Editing a helical minibinder against a Mycobacteriales protein

The target is a twin-arginine translocation signal domain-containing protein from Mycobacteriales, possibly one domain of it: MSARTRQHVLRTLAVAVAAATATVLSPTGEAAAAVRPGLYTSTTWSSGIILLQREGRVQNGELVLIGRYRIHPTRNGGYVDFFPSHRVIMNSDGRGGYEGPAFLGGLEVGRFTLTPR

The starting binder has 75 residues: SLKDQLEELEEQYGVMKKFFKIKLGKLKKEIKRAAKKSGKAYRKAVKKYKRVRKKLKRVLREMMRIIQRLRRRLQ

Here is the predicted structure of the unmutated complex.
Amino acid sequence: MSARTRQHVLRTLAVAVAAATATVLSPTGEAAAAVRPGLYTSTTWSSGIILLQREGRVQNGELVLIGRYRIHPTRNGGYVDFFPSHRVIMNSDGRGGYEGPAFLGGLEVGRFTLTPR
Amino acid sequence: SLKDQLEELEEQYGVMKKFFKIKLGKLKKEIKRAAKKSGKAYRKAVKKYKRVRKKLKRVLREMMRIIQRLRRRLQ
């Protein structure tokens, strides 16, 4: 990868083939499904304001909204990259759901939650 | 499908613009508060605002480039 333009093209192709970003395994425990399969309401918010709320599903190690996003397992849940510079963390809330910070370019800008339905 | 992925990316882009507005709004409030404390606090808050704004603008531009490439592939 030698040029910014080639890097952007590869990122576009990776988005078009979402499975590439969704196939990264954690060093341990991915087979244990760190984020429980099931139906959820996904909510994205910042400063107490809901920016987006959508039905979602966790299945086959993926978060399925309109698109499909590989869940990278962690010890307390997982994370997804909706976009290379847009990561959201999903830590278990102890009540069957998940919550955590949302980042843009490495900066915390909001929160993301999965609430079981 | 590629159409579904584009729809999601466009929706996420809209959400990211709102994140940008909210984050910068908070930093503007920090500048106002810092101005009441000292010139050093003011300069530090302004520097932080400019750095964050530059980073967030770069992220949004990158997302739009990816969205436009995908739009062209779907034409």

The site consists of strands and loops. The binder's first helix runs from the target's Ile66 loop, across Leu52 and Leu51, to Ser47, while its second helix covers target Phe83, Leu104 and Leu107. Every structure and binding outcome here is a computer's prediction, not a measurement. Each design is made from, and compared with, the best so far, called the template.

Problem: Is the Asp4His and Ile66Met design worth synthesizing for tighter binding?

Solution: Probably not; predicted binding is about unchanged, and the template stays. In helix 1, His4 only grazes the target's Ile66, where aspartate rested. In helix 2, the binder's Met66 keeps target Phe83 but lets go of Thr12.

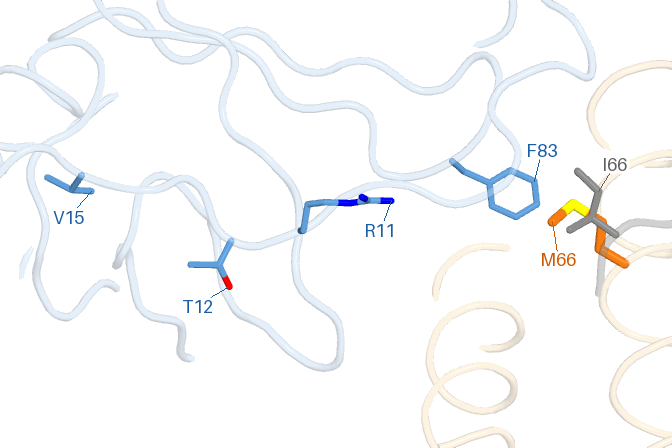
Ile66Met is shown near target Thr12 and Phe83, with the old side chain gray, the new one orange and target residues blue. Only one of the repeated predictions is pictured each time, with dashes for its possible hydrogen bonds; the text follows the consensus of the predictions, so the two can differ.

Problem: With Asp4Leu and Ile22Ala, would the complex be more or less stable?

Solution: Less stable, by prediction, so neither edit is kept. Leu4 still lies against target Ile66, but farther along helix 1, Ala22 hardly reaches target Ser46. The lost bulk may matter, though the pair cannot be separated.

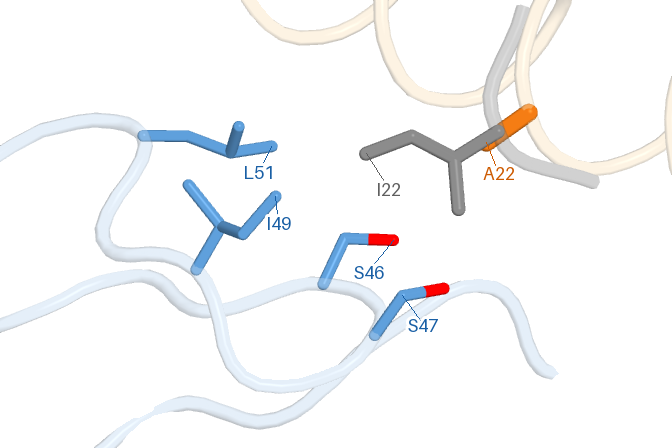
Ile22Ala is shown beside target Ser46, Ser47 and Leu51.

Problem: Could Val52Trp and Glu62Thr cost the binder some of its grip?

Solution: Yes, the predicted grip loosens greatly, and the template stays. In helix 2, Val52 meets target Leu107 and Glu62 meets target His8. The edited binder cannot be placed reliably, so contacts cannot explain the loss.

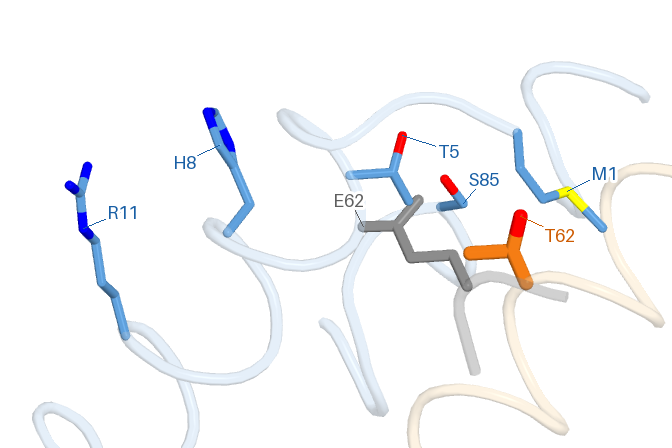
Glu62Thr is shown with target His8, Arg11 and Ser85.

Problem: Are Gln5Ile and Glu11Asn tolerated without loss of affinity?

Solution: No, predicted affinity falls, and both helix 1 edits are dropped. Ile5 lacks glutamine's hydrogen bond to the target's Ala16 backbone, while Asn11 gives up target Leu52 and the salt bridge to Arg54. The binder's Glu8 takes over that bridge but loses its bonds to the target backbone. Either edit could be responsible.

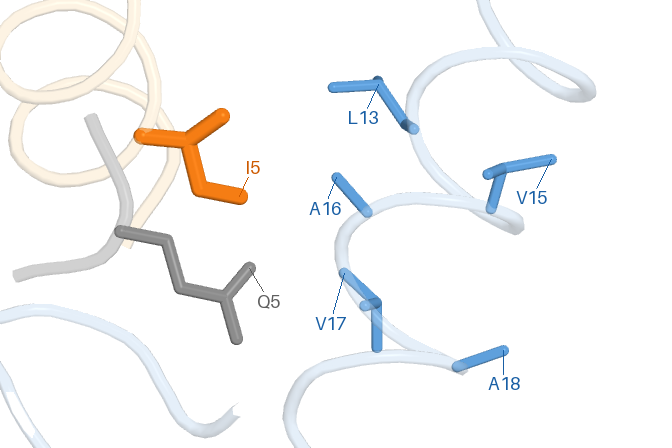
Gln5Ile is shown near target Leu13, Ala16 and Val17.

Problem: Is the Asp4Leu and Phe19Leu design worth making if the goal is tighter binding?

Solution: Yes, it is predicted to bind better and becomes the template. In helix 1, Leu19 retains target Leu51 and Val109 but leaves Thr44 and Ser46, and Leu4 only brushes target Ile66. The binder's Ile22 now reaches target Leu51, and its Lys23 meets target Val109. A smaller residue at 19 may let the helix settle, though neither edit is tested alone.

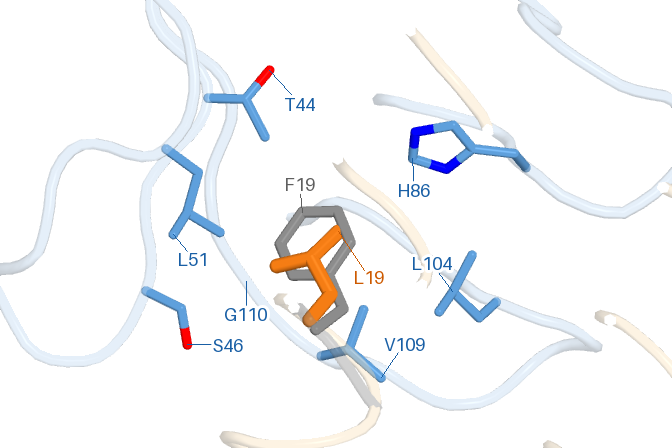
Phe19Leu is shown among target Thr44, Ser46, Leu51 and Val109.

Problem: If Glu8Leu went into helix 1, would the complex be more or less stable?

Solution: Less stable in the model, so Glu8 stays. Glutamate hydrogen-bonds to target Tyr69 and the backbone of Ile66 and Gly67, whereas leucine merely leans on that loop. This spot seems to prefer an acidic group to plain hydrocarbon.

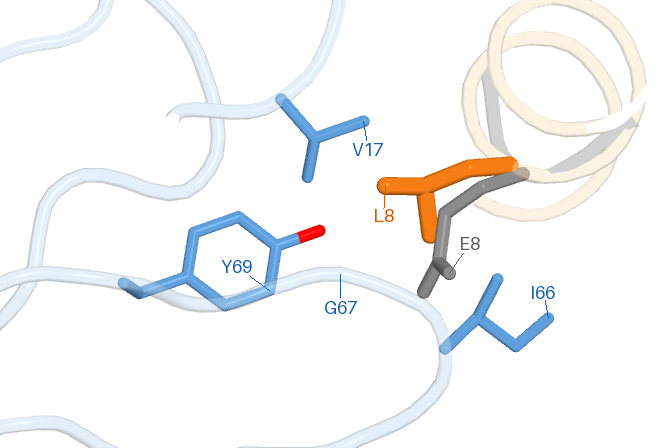
Glu8Leu is shown by target Ile66, Gly67 and Tyr69, with the old binder laid onto the new pose.

Problem: Could Glu8Asp weaken the binder's hold on the target?

Solution: No, the modelled hold tightens, and Asp8 joins the template. It keeps the contact with target Ile66 and the hydrogen bond to Tyr69, but loses glutamate's backbone bonds. A shorter, less flexible acid may fit more comfortably; the contacts alone do not explain the gain.

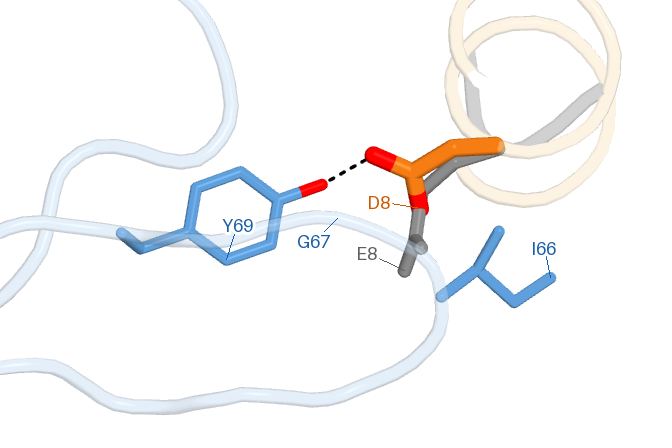
Glu8Asp is shown by target Ile66, Gly67 and Tyr69, with the old binder superimposed on the new pose.

Problem: Is Lys55Gly tolerated without loss of affinity?

Solution: No, computed affinity drops sharply, so Lys55 stays. From helix 2, lysine lies along target Gly105 and Leu107 and hydrogen-bonds to the Gly105 backbone. Glycine makes no lasting contact, and its flexibility may also weaken the helix.

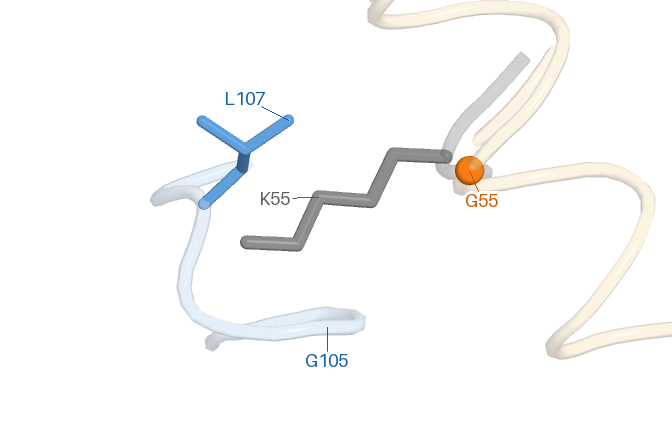
Lys55Gly is shown opposite target Gly105 and Leu107.

Problem: For tighter binding, is a design with Leu4Asp and Glu11Ile worth synthesizing?

Solution: Yes, better binding is expected, and both edits enter the template. The restored Asp4 rests on target Ile66. Ile11 keeps target Leu52 but gives up the salt bridge to Arg54, which passes to the binder's Asp8; Asp8 also bonds to the target's Ile66 backbone. Hydrocarbon beside leucine and acid beside arginine may divide the work well, though the edits share the credit.

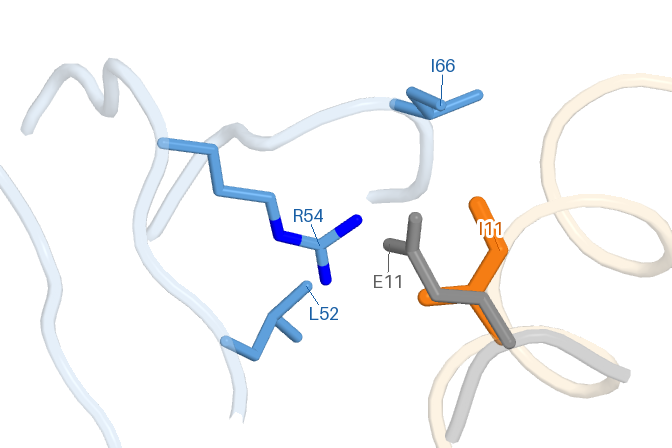
Glu11Ile is shown with target Leu52, Arg54 and Ile66.

Problem: Would Asp8Trp make the complex more or less stable?

Solution: Far less stable, by prediction, so Asp8 remains. Tryptophan spreads over target Leu52, Arg54, Leu65 and Ile66 and still bonds to Tyr69, but the salt bridge and backbone bond vanish. The binder's Asp4 and Gln5 lose contacts too, suggesting that the large, uncharged ring displaces this end of the helix.

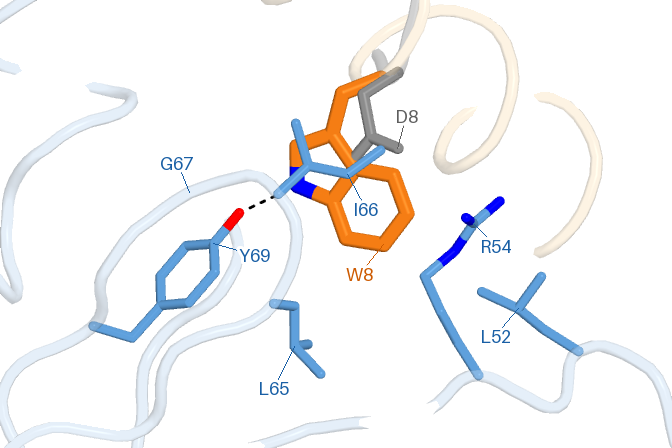
Asp8Trp is shown among target Leu52, Arg54, Ile66 and Tyr69, with the old binder laid onto the new pose.

Problem: Could Lys26Tyr and Lys55Tyr cost the binder some grip?

Solution: Yes, the predicted grip loosens, and both lysines stay. In helix 1, Tyr26 loses the hydrogen bond to target Ser47. Tyr55 still touches target Gly105, but leaves Leu107 and bonds to the backbone of Gly106 instead of Gly105. Rigid rings may follow these surfaces less well than lysine does, though neither edit is isolated.

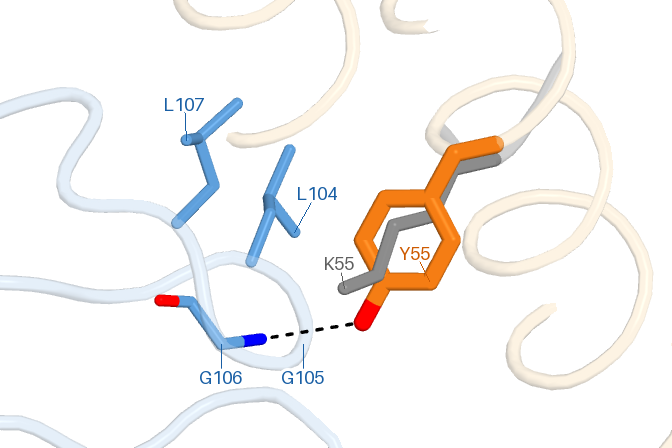
Lys55Tyr is shown beside target Gly105, Gly106 and Leu107.

Problem: Can the binder take Asp4Ser and Val59Ala without losing affinity?

Solution: Yes, predicted affinity is about the same, and the template stays. Ser4 only skims target Ile66, while position 59 in helix 2 trades target Ser85 for Leu104. Gains and losses among other residues may cancel out.

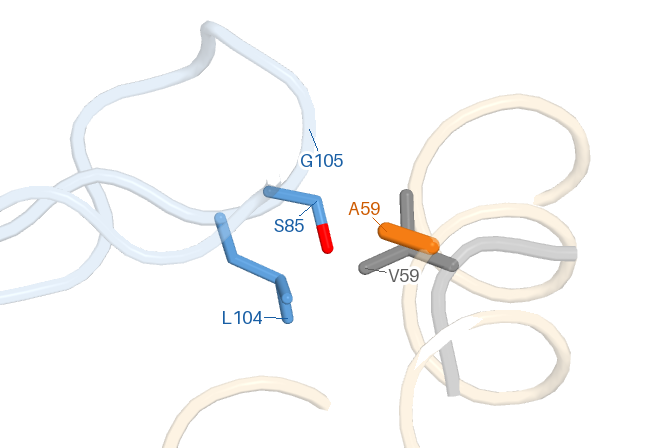
Val59Ala is shown near target Ser85, Leu104 and Gly105.

Problem: Is the Met63Ala design worth synthesizing for tighter binding?

Solution: Yes, predicted binding improves, and this becomes the template. Methionine in helix 2 touches target Phe83, Ser85 and His86; alanine keeps only Phe83, while the binder's Val59 gains target Leu104. Removing bulk may let the helix seat better.

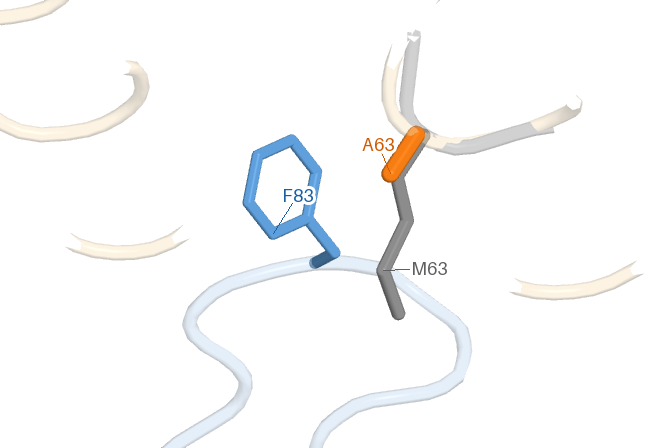
Met63Ala is shown against target Phe83, with the old binder superimposed on the new pose.

Problem: With Gln5Met and Ile66Arg, would the complex be more or less stable?

Solution: About equally stable in the model, so neither is kept. Met5 exchanges a hydrogen bond to the target's Arg68 backbone for packing against Arg68 and Tyr69. The binder's Arg66 holds target Phe83 but loses Pro84.

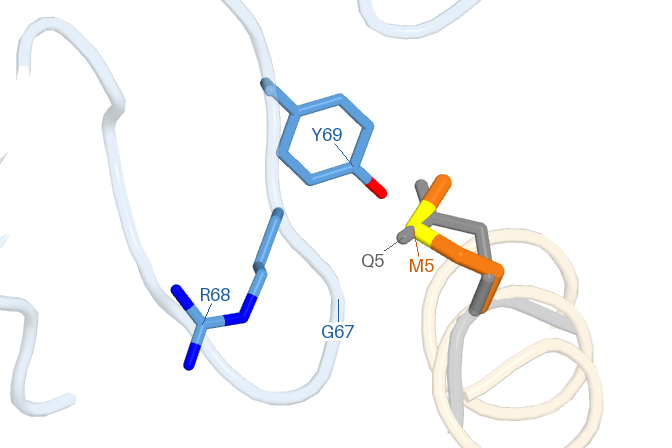
Gln5Met is shown alongside target Gly67, Arg68 and Tyr69.

Problem: Could Ile66Ala in the binder loosen its grip?

Solution: No, the computed grip stays much as before, as does the template. Isoleucine covers target Phe83 and Pro84, while alanine scarcely reaches Phe83, so this packing appears to contribute little.

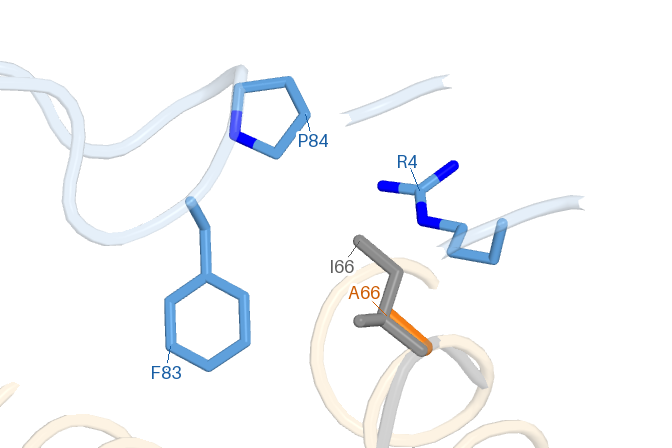
Ile66Ala is shown near target Phe83 and Pro84.

Problem: Are Val15Ile and Val52Ile tolerated without loss of affinity?

Solution: Yes, with predicted affinity about unchanged, so the template keeps its valines. In helix 1, Ile15 adds target Leu51 to Thr44 and Leu52, and the binder's Ile52 stays on target Leu107. Both spots seem to have room for a slightly larger hydrocarbon.

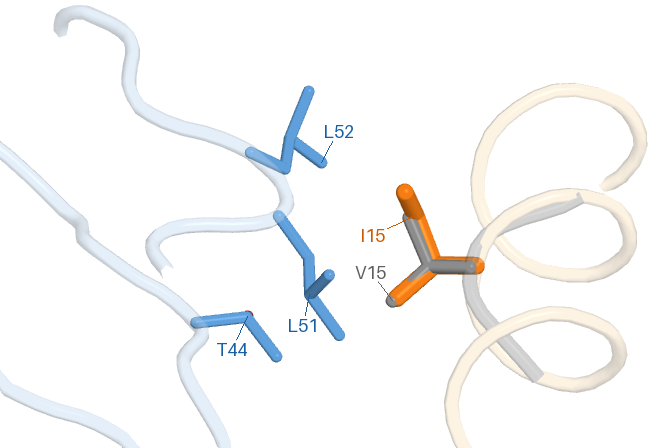
Val15Ile is shown with target Thr44, Leu51 and Leu52.

Problem: Is Met16Gly worth making if the goal is tighter binding?

Solution: Probably not; modelled binding looks unchanged, and Met16 stays. From helix 1, methionine reaches target Phe83, His86 and Leu104, whereas glycine just grazes Leu104. A new contact between binder Gln12 and target Phe83 may compensate, but the contacts do not fully explain this tolerance.

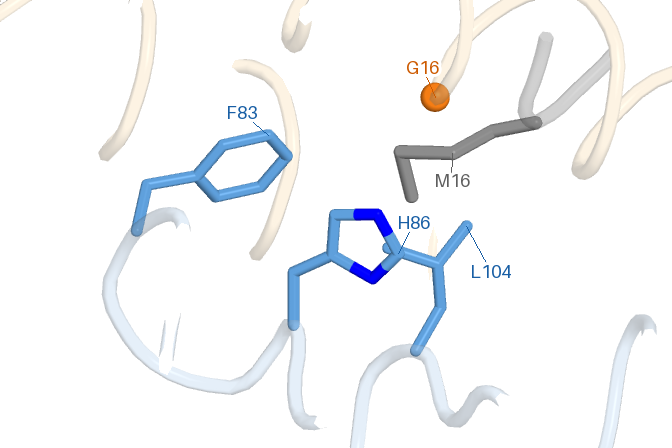
Met16Gly is shown facing target Phe83, His86 and Leu104.

Problem: If Leu9Trp and Gln12Ile went into helix 1, would the complex be more or less stable?

Solution: About equally stable, by prediction, and the template stands. Trp9 keeps target Phe83, leaves Tyr69 and bonds to the Phe82 backbone. Ile12 adds target Phe83 to Phe82. The binder's Asp8 loses its bond to the target's Ile66 backbone while gaining one to Gly67, so contacts shift without evident benefit.

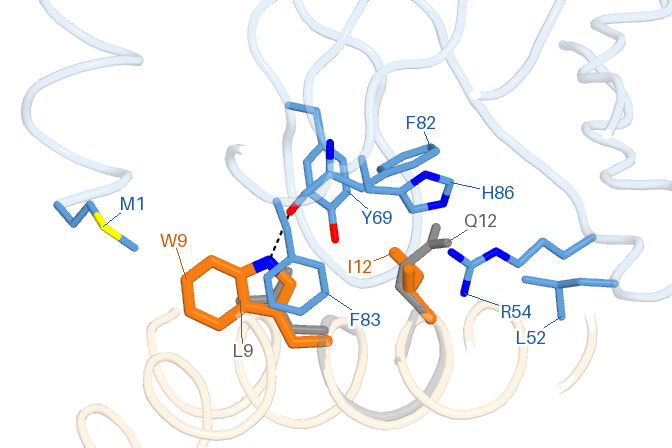
Leu9Trp and Gln12Ile are shown with target Tyr69, Phe82 and Phe83.

The best design overall carries Glu8Asp, Glu11Ile, Phe19Leu and Met63Ala. It has a confidently modelled interface and is predicted to bind far better than the start: SLKDQLEDLEIQYGVMKKLFKIKLGKLKKEIKRAAKKSGKAYRKAVKKYKRVRKKLKRVLREAMRIIQRLRRRLQ

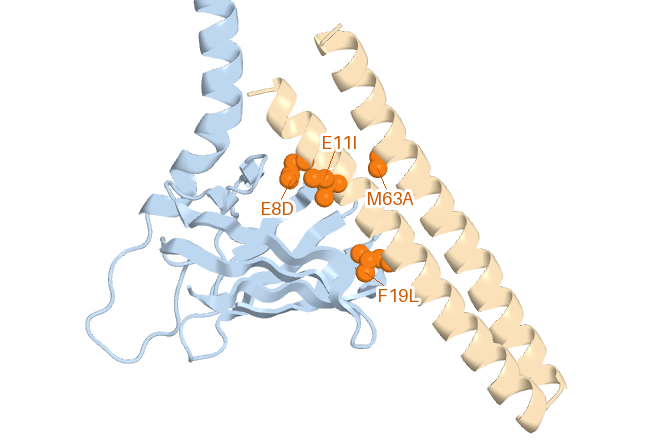
The whole final complex is shown with the target pale blue, the binder pale orange and side chains that differ from the start as orange spheres.

The predictions favor a binder with polar anchors around a compact hydrophobic face. Binder position 8 does best with a short acid, which meets target Arg54, Tyr69 and the Ile66 backbone. Position 55 favors lysine, whose chain lies on target Leu107 while it bonds to the Gly105 backbone. At 63, alanine beats methionine against target Phe83. On the evidence of paired edits, the predictions also favor Ile11 against target Leu52 and Leu19 against target Leu51 and Val109, along with keeping the binder's Ile22 and Lys26 by target Ser46 and Ser47.

Binder positions 4, 9, 12, 15, 16, 59 and 66 appear more forgiving. The changes to avoid, according to the predictions, are leucine or tryptophan at 8, glycine at 55, and the pairs Val52Trp with Glu62Thr, Gln5Ile with Glu11Asn, Asp4Leu with Ile22Ala, and Lys26Tyr with Lys55Tyr. On this surface, modelled binding rewards modest side chains with matching chemistry more than added bulk.